A glutamate set among hydrophobic side chains marks this site on hydroxymyristoyl-ACP dehydratase, a fatty acid synthesis enzyme from Pseudomonadota.

Target sequence: MLMTRGALTDLIPHAGTMCLLDGVLSWDRNRIRCIARSHRDPDNPLRHAGRLAALCGVEYASQAMAVHGGLTGGGTRPAAGYLASLRDLACRVERLDDLVDDLIIEAENLTGEGSRVIYAFSVTAAGRELLNGRAAVVIDAGIADLGAA

Starting minibinder, 94 residues: DIEKIKKKAKKEFQKLKEKYGIDVEVKISEDEIFATFKYKGKDKEKRREAYYEVIELVQKLFFAAQEKGKVREIVLLNWLNEDGFIIVVNIKLK

A model of the two together, with the target as the first chain:
């Protein structure tokens, strides 16, 4: 494990239980591989009525991409949050909370221009793909543009 | 039937607006189901419940359209923090 949850909170704006990732297994300039166990945590902030919807895997992917952006930017916390626009999404399960295996989140930078970067991503458990797709990430997106007051 | 899915989507999205005070905009056309959901609030539990209900509904609509073989593409924007969320969905149909 290259990084643990404590180090991740320095790279993304999410703290406490809002940080869904447990660590970084590996990364380079184009790729990141993260691990998460929070899908089974009853305190997971995305969980409701004992269930974590599988589409919430999008947030896991978004956080992995944000971590990768922070790492490739010299290991400093980004000044603004991240924004993910997802395409070609395939989702093969209905919920994540009942999966006994750890989640593996992978993201690979396919191409980028300026502040817009495109990743291919997957969320897997025990080698089975749960979600996969492509994301356009806007680095340094202003919080004011997202309706923050 | 995809037309029934579209009608259901419009009604269910409006119900979320009324129940949770979510700022909802919906456009449904022949080739897409488009919606935006914006929520801001101090109550973490209400935000948690509102987010879950939006995501669950979007997931149900995606699976229903996909099962009918009508999904060409889904575009999903997802931004979430402790105080709120923004979700934009566009299910593009064949």
């Amino acid at each position: 494990m290259l990084m643990t949850r404590g180090a991740l909170t320095d790279l993304i704006p999410h703290a406490g239980t809002m940080c869904l990732l447990d660590g970084v297994l590996s990364w380079d300039r184009n790729r990141i591989r993260c691990i998460a166990r929070s899908h089974r945590d009853p305190d997971n902030p995305l969980r409701h009525a004992g269930r974590l919807a599988a589409l919430c895997g999008v947030e896991y992917a978004s956080q992995a991409m944000a971590v990768h952006g922070g790492l490739t930017g010299g290991g400093t916390r980004p000044a603004a949050g991240y924004l993910a626009s997802l395409r070609d999404l395939a989702c093969r399960v209905e919920r994540l909370d009942d999966l006994v295996d750890d989640l593996i989140i992978e993201a690979e930078n396919l191409t980028g221009e300026g502040s817009r970067v495109i990743y291919a991503f997957s969320v897997t458990a025990a080698g089975r793909e749960l979600l996969n797709g492509r994301a356009a990430v806007v680095i340094d997106a202003g919080i004011a543009d997202l309706g923050a007051a | 039937d995809i037309e029934k899915i579209k009608k259901k989507a419009k009604k269910e999205f409006q119900k979320l607006k009324e129940k949770y005070g979510i700022d909802v905009e919906v456009k449904i056309s022949e080739d897409e189901i488009f919606a935006t959901f914006k929520y801001k609030g101090k109550d973490k539990e209400k935000r948690r419940e509102a987010y879950y209900e939006v995501i669950e509904l979007v997931q149900k609509l995606f699976f229903a359209a996909q099962e009918k073989g009508k999904v060409r593409e889904i575009v999903l924007l997802n931004w979430l923090n402790e105080d709120g969320f923004i979700i934009v969905v566009n299910i593009k149909l064949k």

The binder meets the site mainly through its second helix and third strand. All structures and effects on binding here come from computational prediction, not measurement. Each step swaps binder residues in the incumbent, the best design so far, and is judged against it.

## Step 1

Problem: What follows from Gln59→Asn in helix 2 with Val75→Glu in strand 3?

Solution: Predicted affinity decreases sharply. In the incumbent, Gln59 hydrogen-bonds to the target backbone at Ala54, Leu55 and Glu94 and rests against Leu55, while Val75 lies against target Arg87. The variant cannot be placed reliably, and this step alone cannot apportion blame.

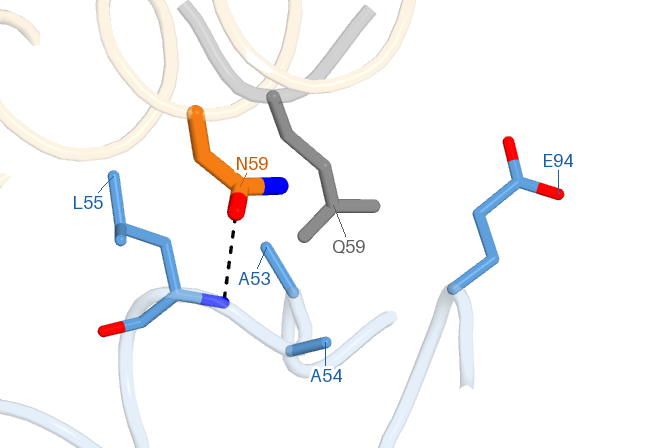
Gln59→Asn, with the old side chain gray, the new one orange, and target Ala53, Ala54, Leu55 and Glu94 blue. Throughout, dashed lines are the polar contacts of just the one model drawn; some don't hold up in repeat predictions, and the text doesn't count them.

## Step 2

Problem: How does Phe63→Tyr in helix 2 fare?

Solution: It ranks worse. Phe63 leans on target Cys91, and tyrosine adds a hydroxyl to that ring. The new pose is too uncertain for contacts to explain the loss.

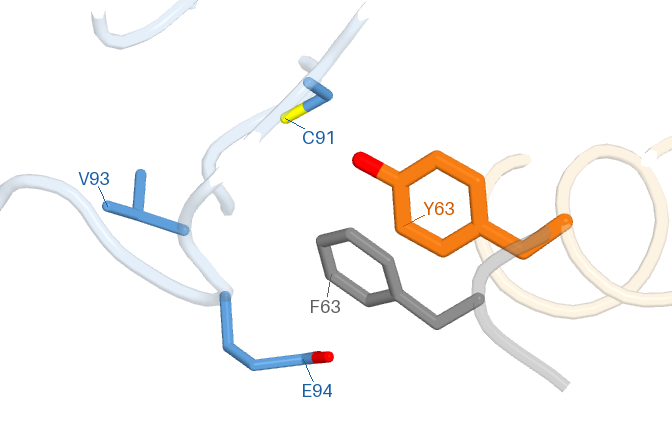
Phe63→Tyr beside target Cys91, Val93 and Glu94.

## Step 3

Problem: What does Gln59→Asn do alone?

Solution: It is predicted to diminish binding greatly, and no dependable pose emerges. Asparagine keeps the amide but is one methylene shorter, so it probably cannot reach the target backbone that glutamine bonds to. Even a conservative swap can break a hydrogen bond's geometry.

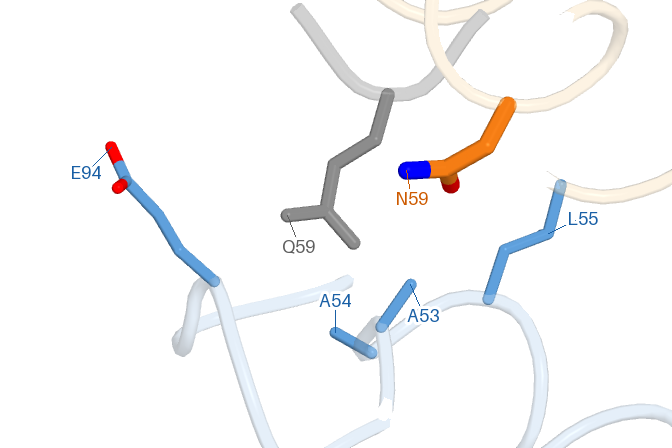
Gln59→Asn with target Ala53, Ala54, Leu55 and Glu94.

## Step 4

Problem: What if Glu53→Asp, also in helix 2, accompanies Gln59→Asn?

Solution: The pair ranks far worse. Binder Glu53 only grazes target His48, and the variant's placement is unresolved. Shortening Gln59 is enough to account for the drop.

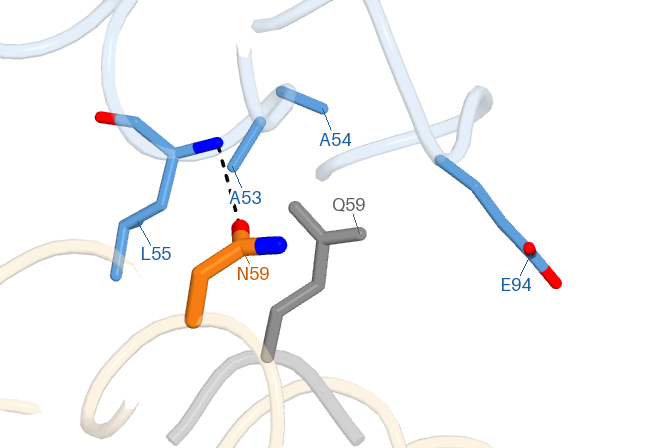
Gln59→Asn near target Ala53, Ala54, Leu55 and Glu94.

## Step 5

Problem: How does Val26→Leu in strand 1 combine with Gln59→Asn?

Solution: The combination is computed to be highly unfavorable. Val26 has no lasting contact with the target, and enlarging it evidently fails to offset the lost glutamine. No trustworthy pose results.

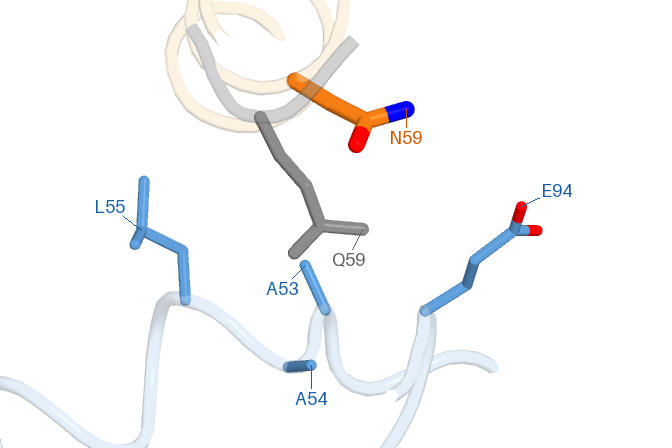
Gln59→Asn overlaid on the earlier pose, with target Ala53, Ala54, Leu55 and Glu94.

## Step 6

Problem: What about Gln59→Asn with Trp79→Gln in strand 3?

Solution: These swaps are expected to hurt badly. They remove both the glutamine's reach and a large ring lying against target Ile143 and Leu146, leaving the pose uncertain. Any separate cost of losing tryptophan is masked.

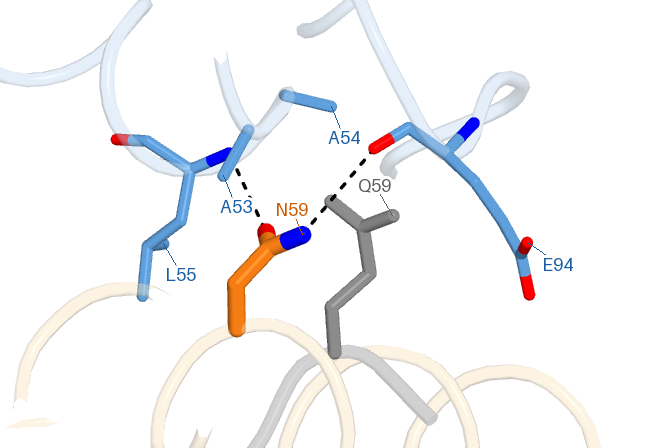
Target Ala53, Ala54, Leu55 and Glu94 around the binder's Gln59→Asn swap.

## Step 7

Problem: What comes of Phe62→Tyr in helix 2 with Leu80→Asn in strand 3?

Solution: Predicted affinity decreases steeply. Phe62 only brushes target Leu89, whereas Leu80 nestles against target Met18, Leu46 and Glu59. A polar amide plausibly suits that largely greasy patch poorly, but neither swap is isolated and the variant has no reliable pose.

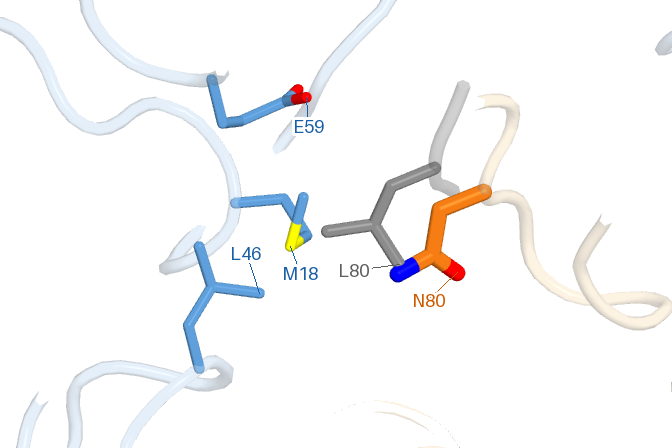
Leu80→Asn among target Met18, Leu46 and Glu59.

## Step 8

Problem: How does Leu77→Val in strand 3 compare?

Solution: It ranks better and becomes the incumbent. Leu77 contacts target Leu83; valine keeps that contact and adds target Leu146. Valine branches close to the backbone and generally favors strands, so it may steady this segment and let it settle more snugly.

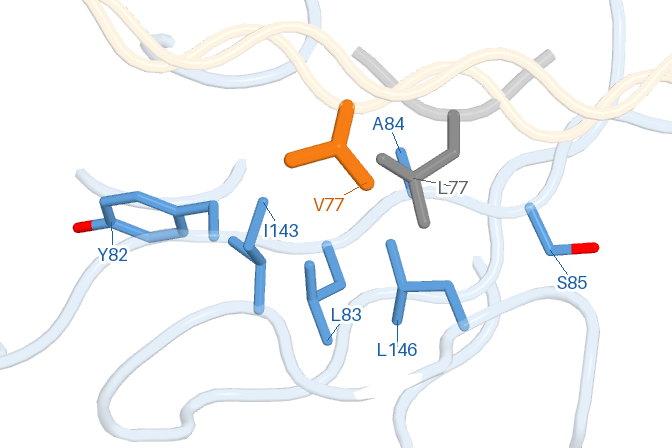
Leu77→Val with target Tyr82, Leu83, Ala84, Ser85, Ile143 and Leu146.

## Step 9

Problem: With Val77 in place, what does Phe63→Tyr do?

Solution: Predicted affinity is essentially unchanged, so phenylalanine stays. Tyrosine retains the contact with target Cys91 and hydrogen-bonds to the backbone of Cys91 and Val93, but binder Leu76 loses its contact with target Val58. Gain and loss may cancel, and a hydroxyl must also give up water to bond at an interface.

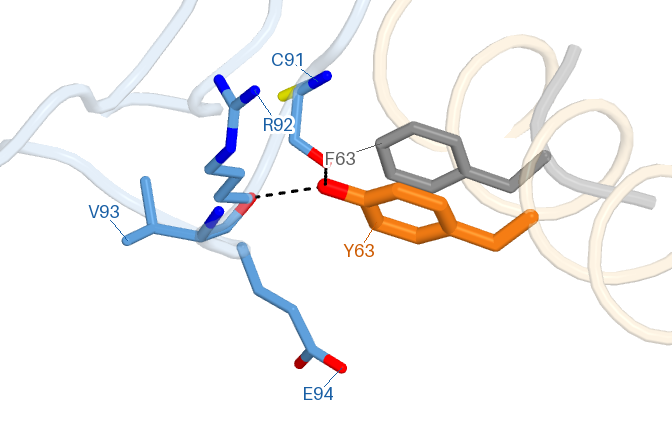
Phe63→Tyr beside target Cys91, Arg92, Val93 and Glu94.

## Step 10

Problem: What is the effect of Tyr51→Ala in helix 2?

Solution: The swap is computed to be strongly unfavorable. Tyr51 presses against target Leu46, and the alanine variant cannot be positioned with confidence. A methyl group is probably too small to cover that hydrophobic surface.

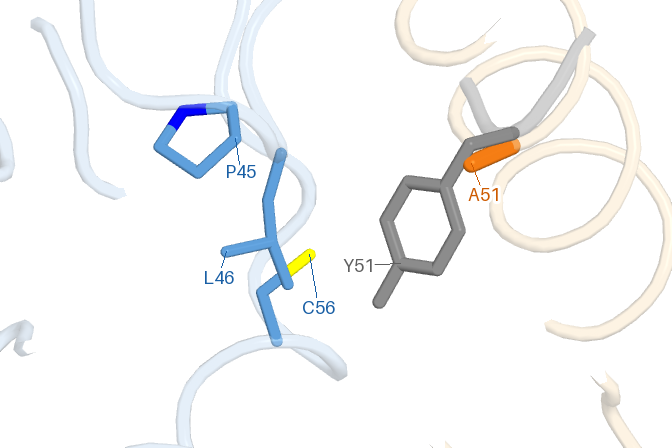
Tyr51→Ala overlaid on the earlier pose, with target Pro45, Leu46 and Cys56.

## Step 11

Problem: How do Phe63→Tyr and Trp79→Gln fare together?

Solution: They rank far worse, with no settled pose. In this incumbent, Phe63 meets target Cys91 and Trp79 lies over target Gly81. Since the tyrosine alone is neutral here, suspicion falls on losing tryptophan, whose flat ring can cover the backbone that a glycine leaves exposed.

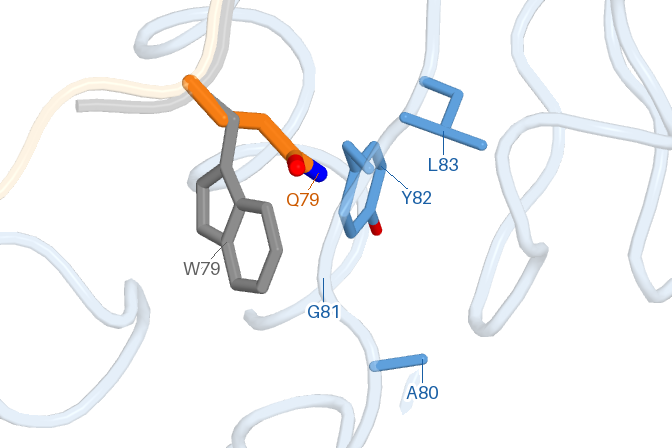
Trp79→Gln near target Ala80, Gly81, Tyr82 and Leu83.

## Step 12

Problem: What happens when Gln59→Asn joins Ile74→Val in strand 3?

Solution: A large decrease in affinity is predicted. Ile74 only skims target Leu86 and Leu89, while Gln59 still bonds to the target backbone in the incumbent. The variant's pose is unclear, but the shortened amide is the likelier cause.

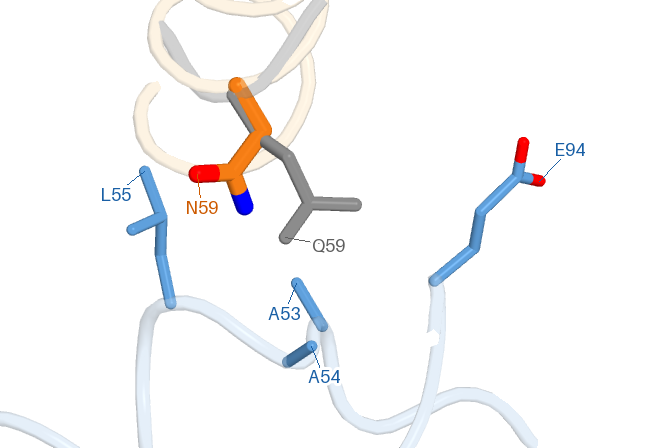
Gln59→Asn superimposed on the earlier pose, beside target Ala53, Ala54, Leu55 and Glu94.

## Step 13

Problem: Where does Val58→Asn in helix 2 lead?

Solution: It is expected to hurt. Binder Val58 sits against target Leu55, whereas asparagine finds no consistent partner, probably because it is too polar for that surface. Binder Glu73 also loses its salt bridge to target Arg87, and binder Leu80 its contact with target Leu46.

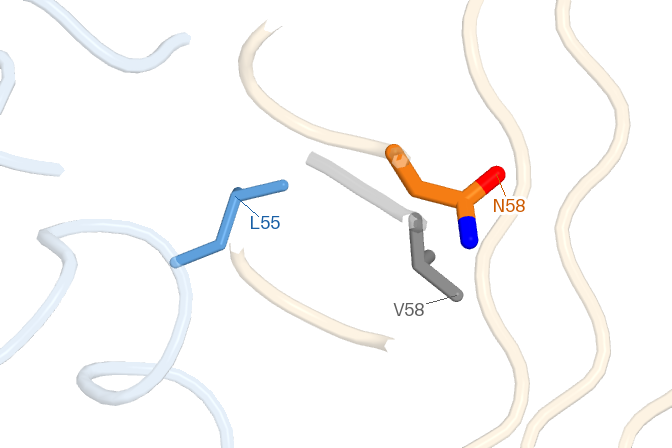
The binder's Val58→Asn swap beside target Leu55.

## Step 14

Problem: What do Ile74→Leu and Asn81→Lys, both in strand 3, bring?

Solution: They are predicted to boost binding, and both carry forward. Leu74 rests against target Leu89, which isoleucine only brushes, while binder position 81 grazes target Met18 before and after. Elsewhere, binder Arg47 gains a hydrogen bond to the backbone of target Pro45, Gln59 gains packing against target Glu94, and Leu76 reaches target Leu89. Leucine's different branching may fit better, though neither swap can claim sole credit.

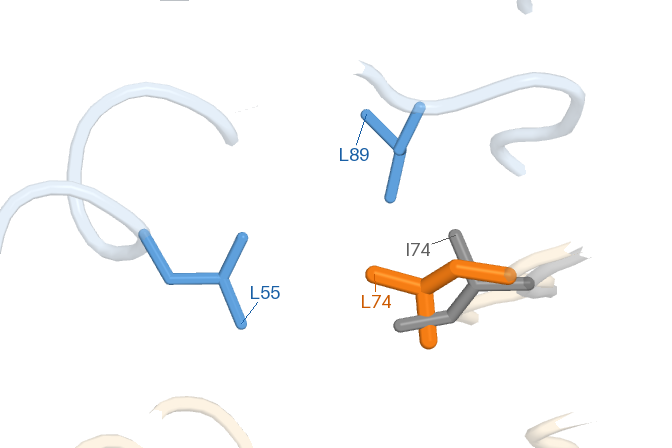
Ile74→Leu with target Leu55 and Leu89, the old binder overlaid on the new pose.

## Step 15

Problem: What results from Glu56→Ile in helix 2 with Leu80→Val in strand 3?

Solution: Predicted affinity increases, giving a new incumbent. Binder position 56 stays peripheral, trading faint contact with target Arg51 and Ala53 for faint contact with Ala53 and Glu94. Val80 still meets target Met18 and Leu46 but no longer Glu59.

The pose also shifts. Binder Arg47 and Phe62 settle against target Pro45 and Leu89 respectively, and binder Gln66 hydrogen-bonds to the Leu89 backbone. Packing is lost between binder Arg48 and target Arg47, and between binder Gln59 and Phe63 and target Glu94. The gain may reflect this reseating, and cannot be assigned to either swap.

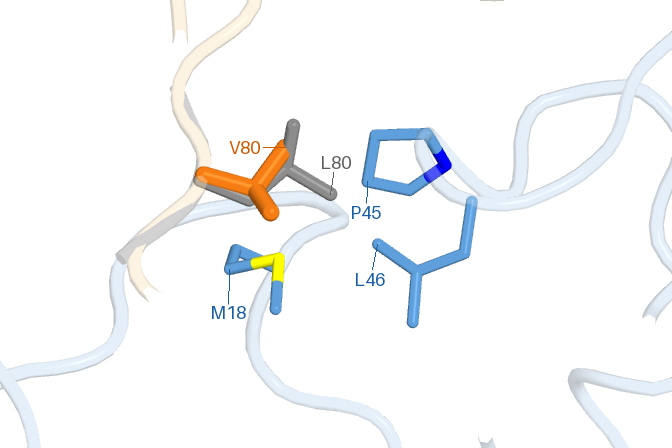
Leu80→Val with target Met18, Pro45 and Leu46, the old binder overlaid on the new pose.

## Step 16

Problem: How does the reseated binder respond to Gln59→Asn?

Solution: It ranks far worse, and the incumbent stands. Gln59 keeps its bonds to the backbone of target Ala54, Leu55 and Glu94 through the shift, while asparagine again yields no credible pose. The extra reach apparently still matters.

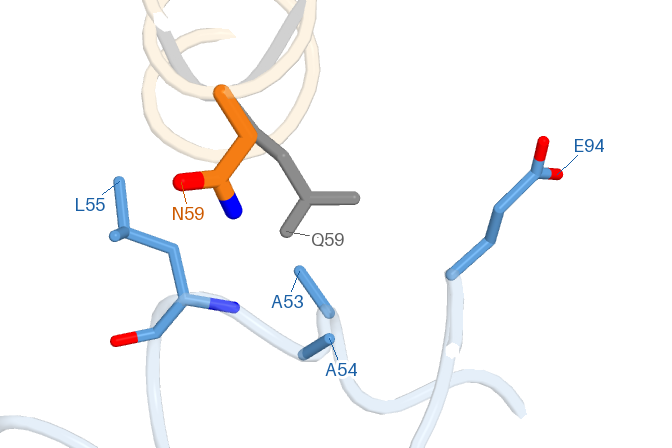
Gln59→Asn laid over the earlier pose, with target Ala53, Ala54, Leu55 and Glu94.

## The resulting design

The best design comes from step 15 and ranks far better than the start, with a confidently predicted interface. It carries Glu56→Ile, Ile74→Leu, Leu77→Val, Leu80→Val and Asn81→Lys.

Final sequence: DIEKIKKKAKKEFQKLKEKYGIDVEVKISEDEIFATFKYKGKDKEKRREAYYEVIILVQKLFFAAQEKGKVRELVLVNWVKEDGFIIVVNIKLK

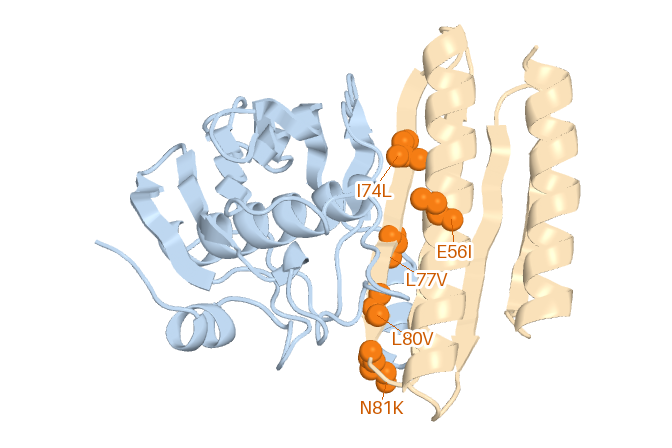
The final complex, with the target pale blue, the binder pale orange and side chains that differ from the start as orange spheres.

## What the target wants

On the binder's helix 2, the predictions favor glutamine at 59, long enough to bond to the target backbone. Around it they favor a hydrophobic residue at 58 against target Leu55, a large ring at 51 over target Leu46, and phenylalanine at 63 against target Cys91.

Strand 3 pairs with a target strand. In the final model, binder Leu74 and Leu76 make backbone hydrogen bonds to target Leu86 and Ala84, roles that Leu76 and Asn78 fill at the start. Binder Asn78 still bonds to the site's glutamate, Glu59. Here the predictions favor valine at 77 and, on the weaker evidence of paired swaps, leucine at 74, tryptophan at 79 and a hydrophobic side chain at 80.

They disfavor shortening binder Gln59, trimming Tyr51 to alanine, and placing polar amides at 58 or, probably, at 79 and 80. An added hydroxyl at 63 brings no predicted gain, even when it forms new hydrogen bonds.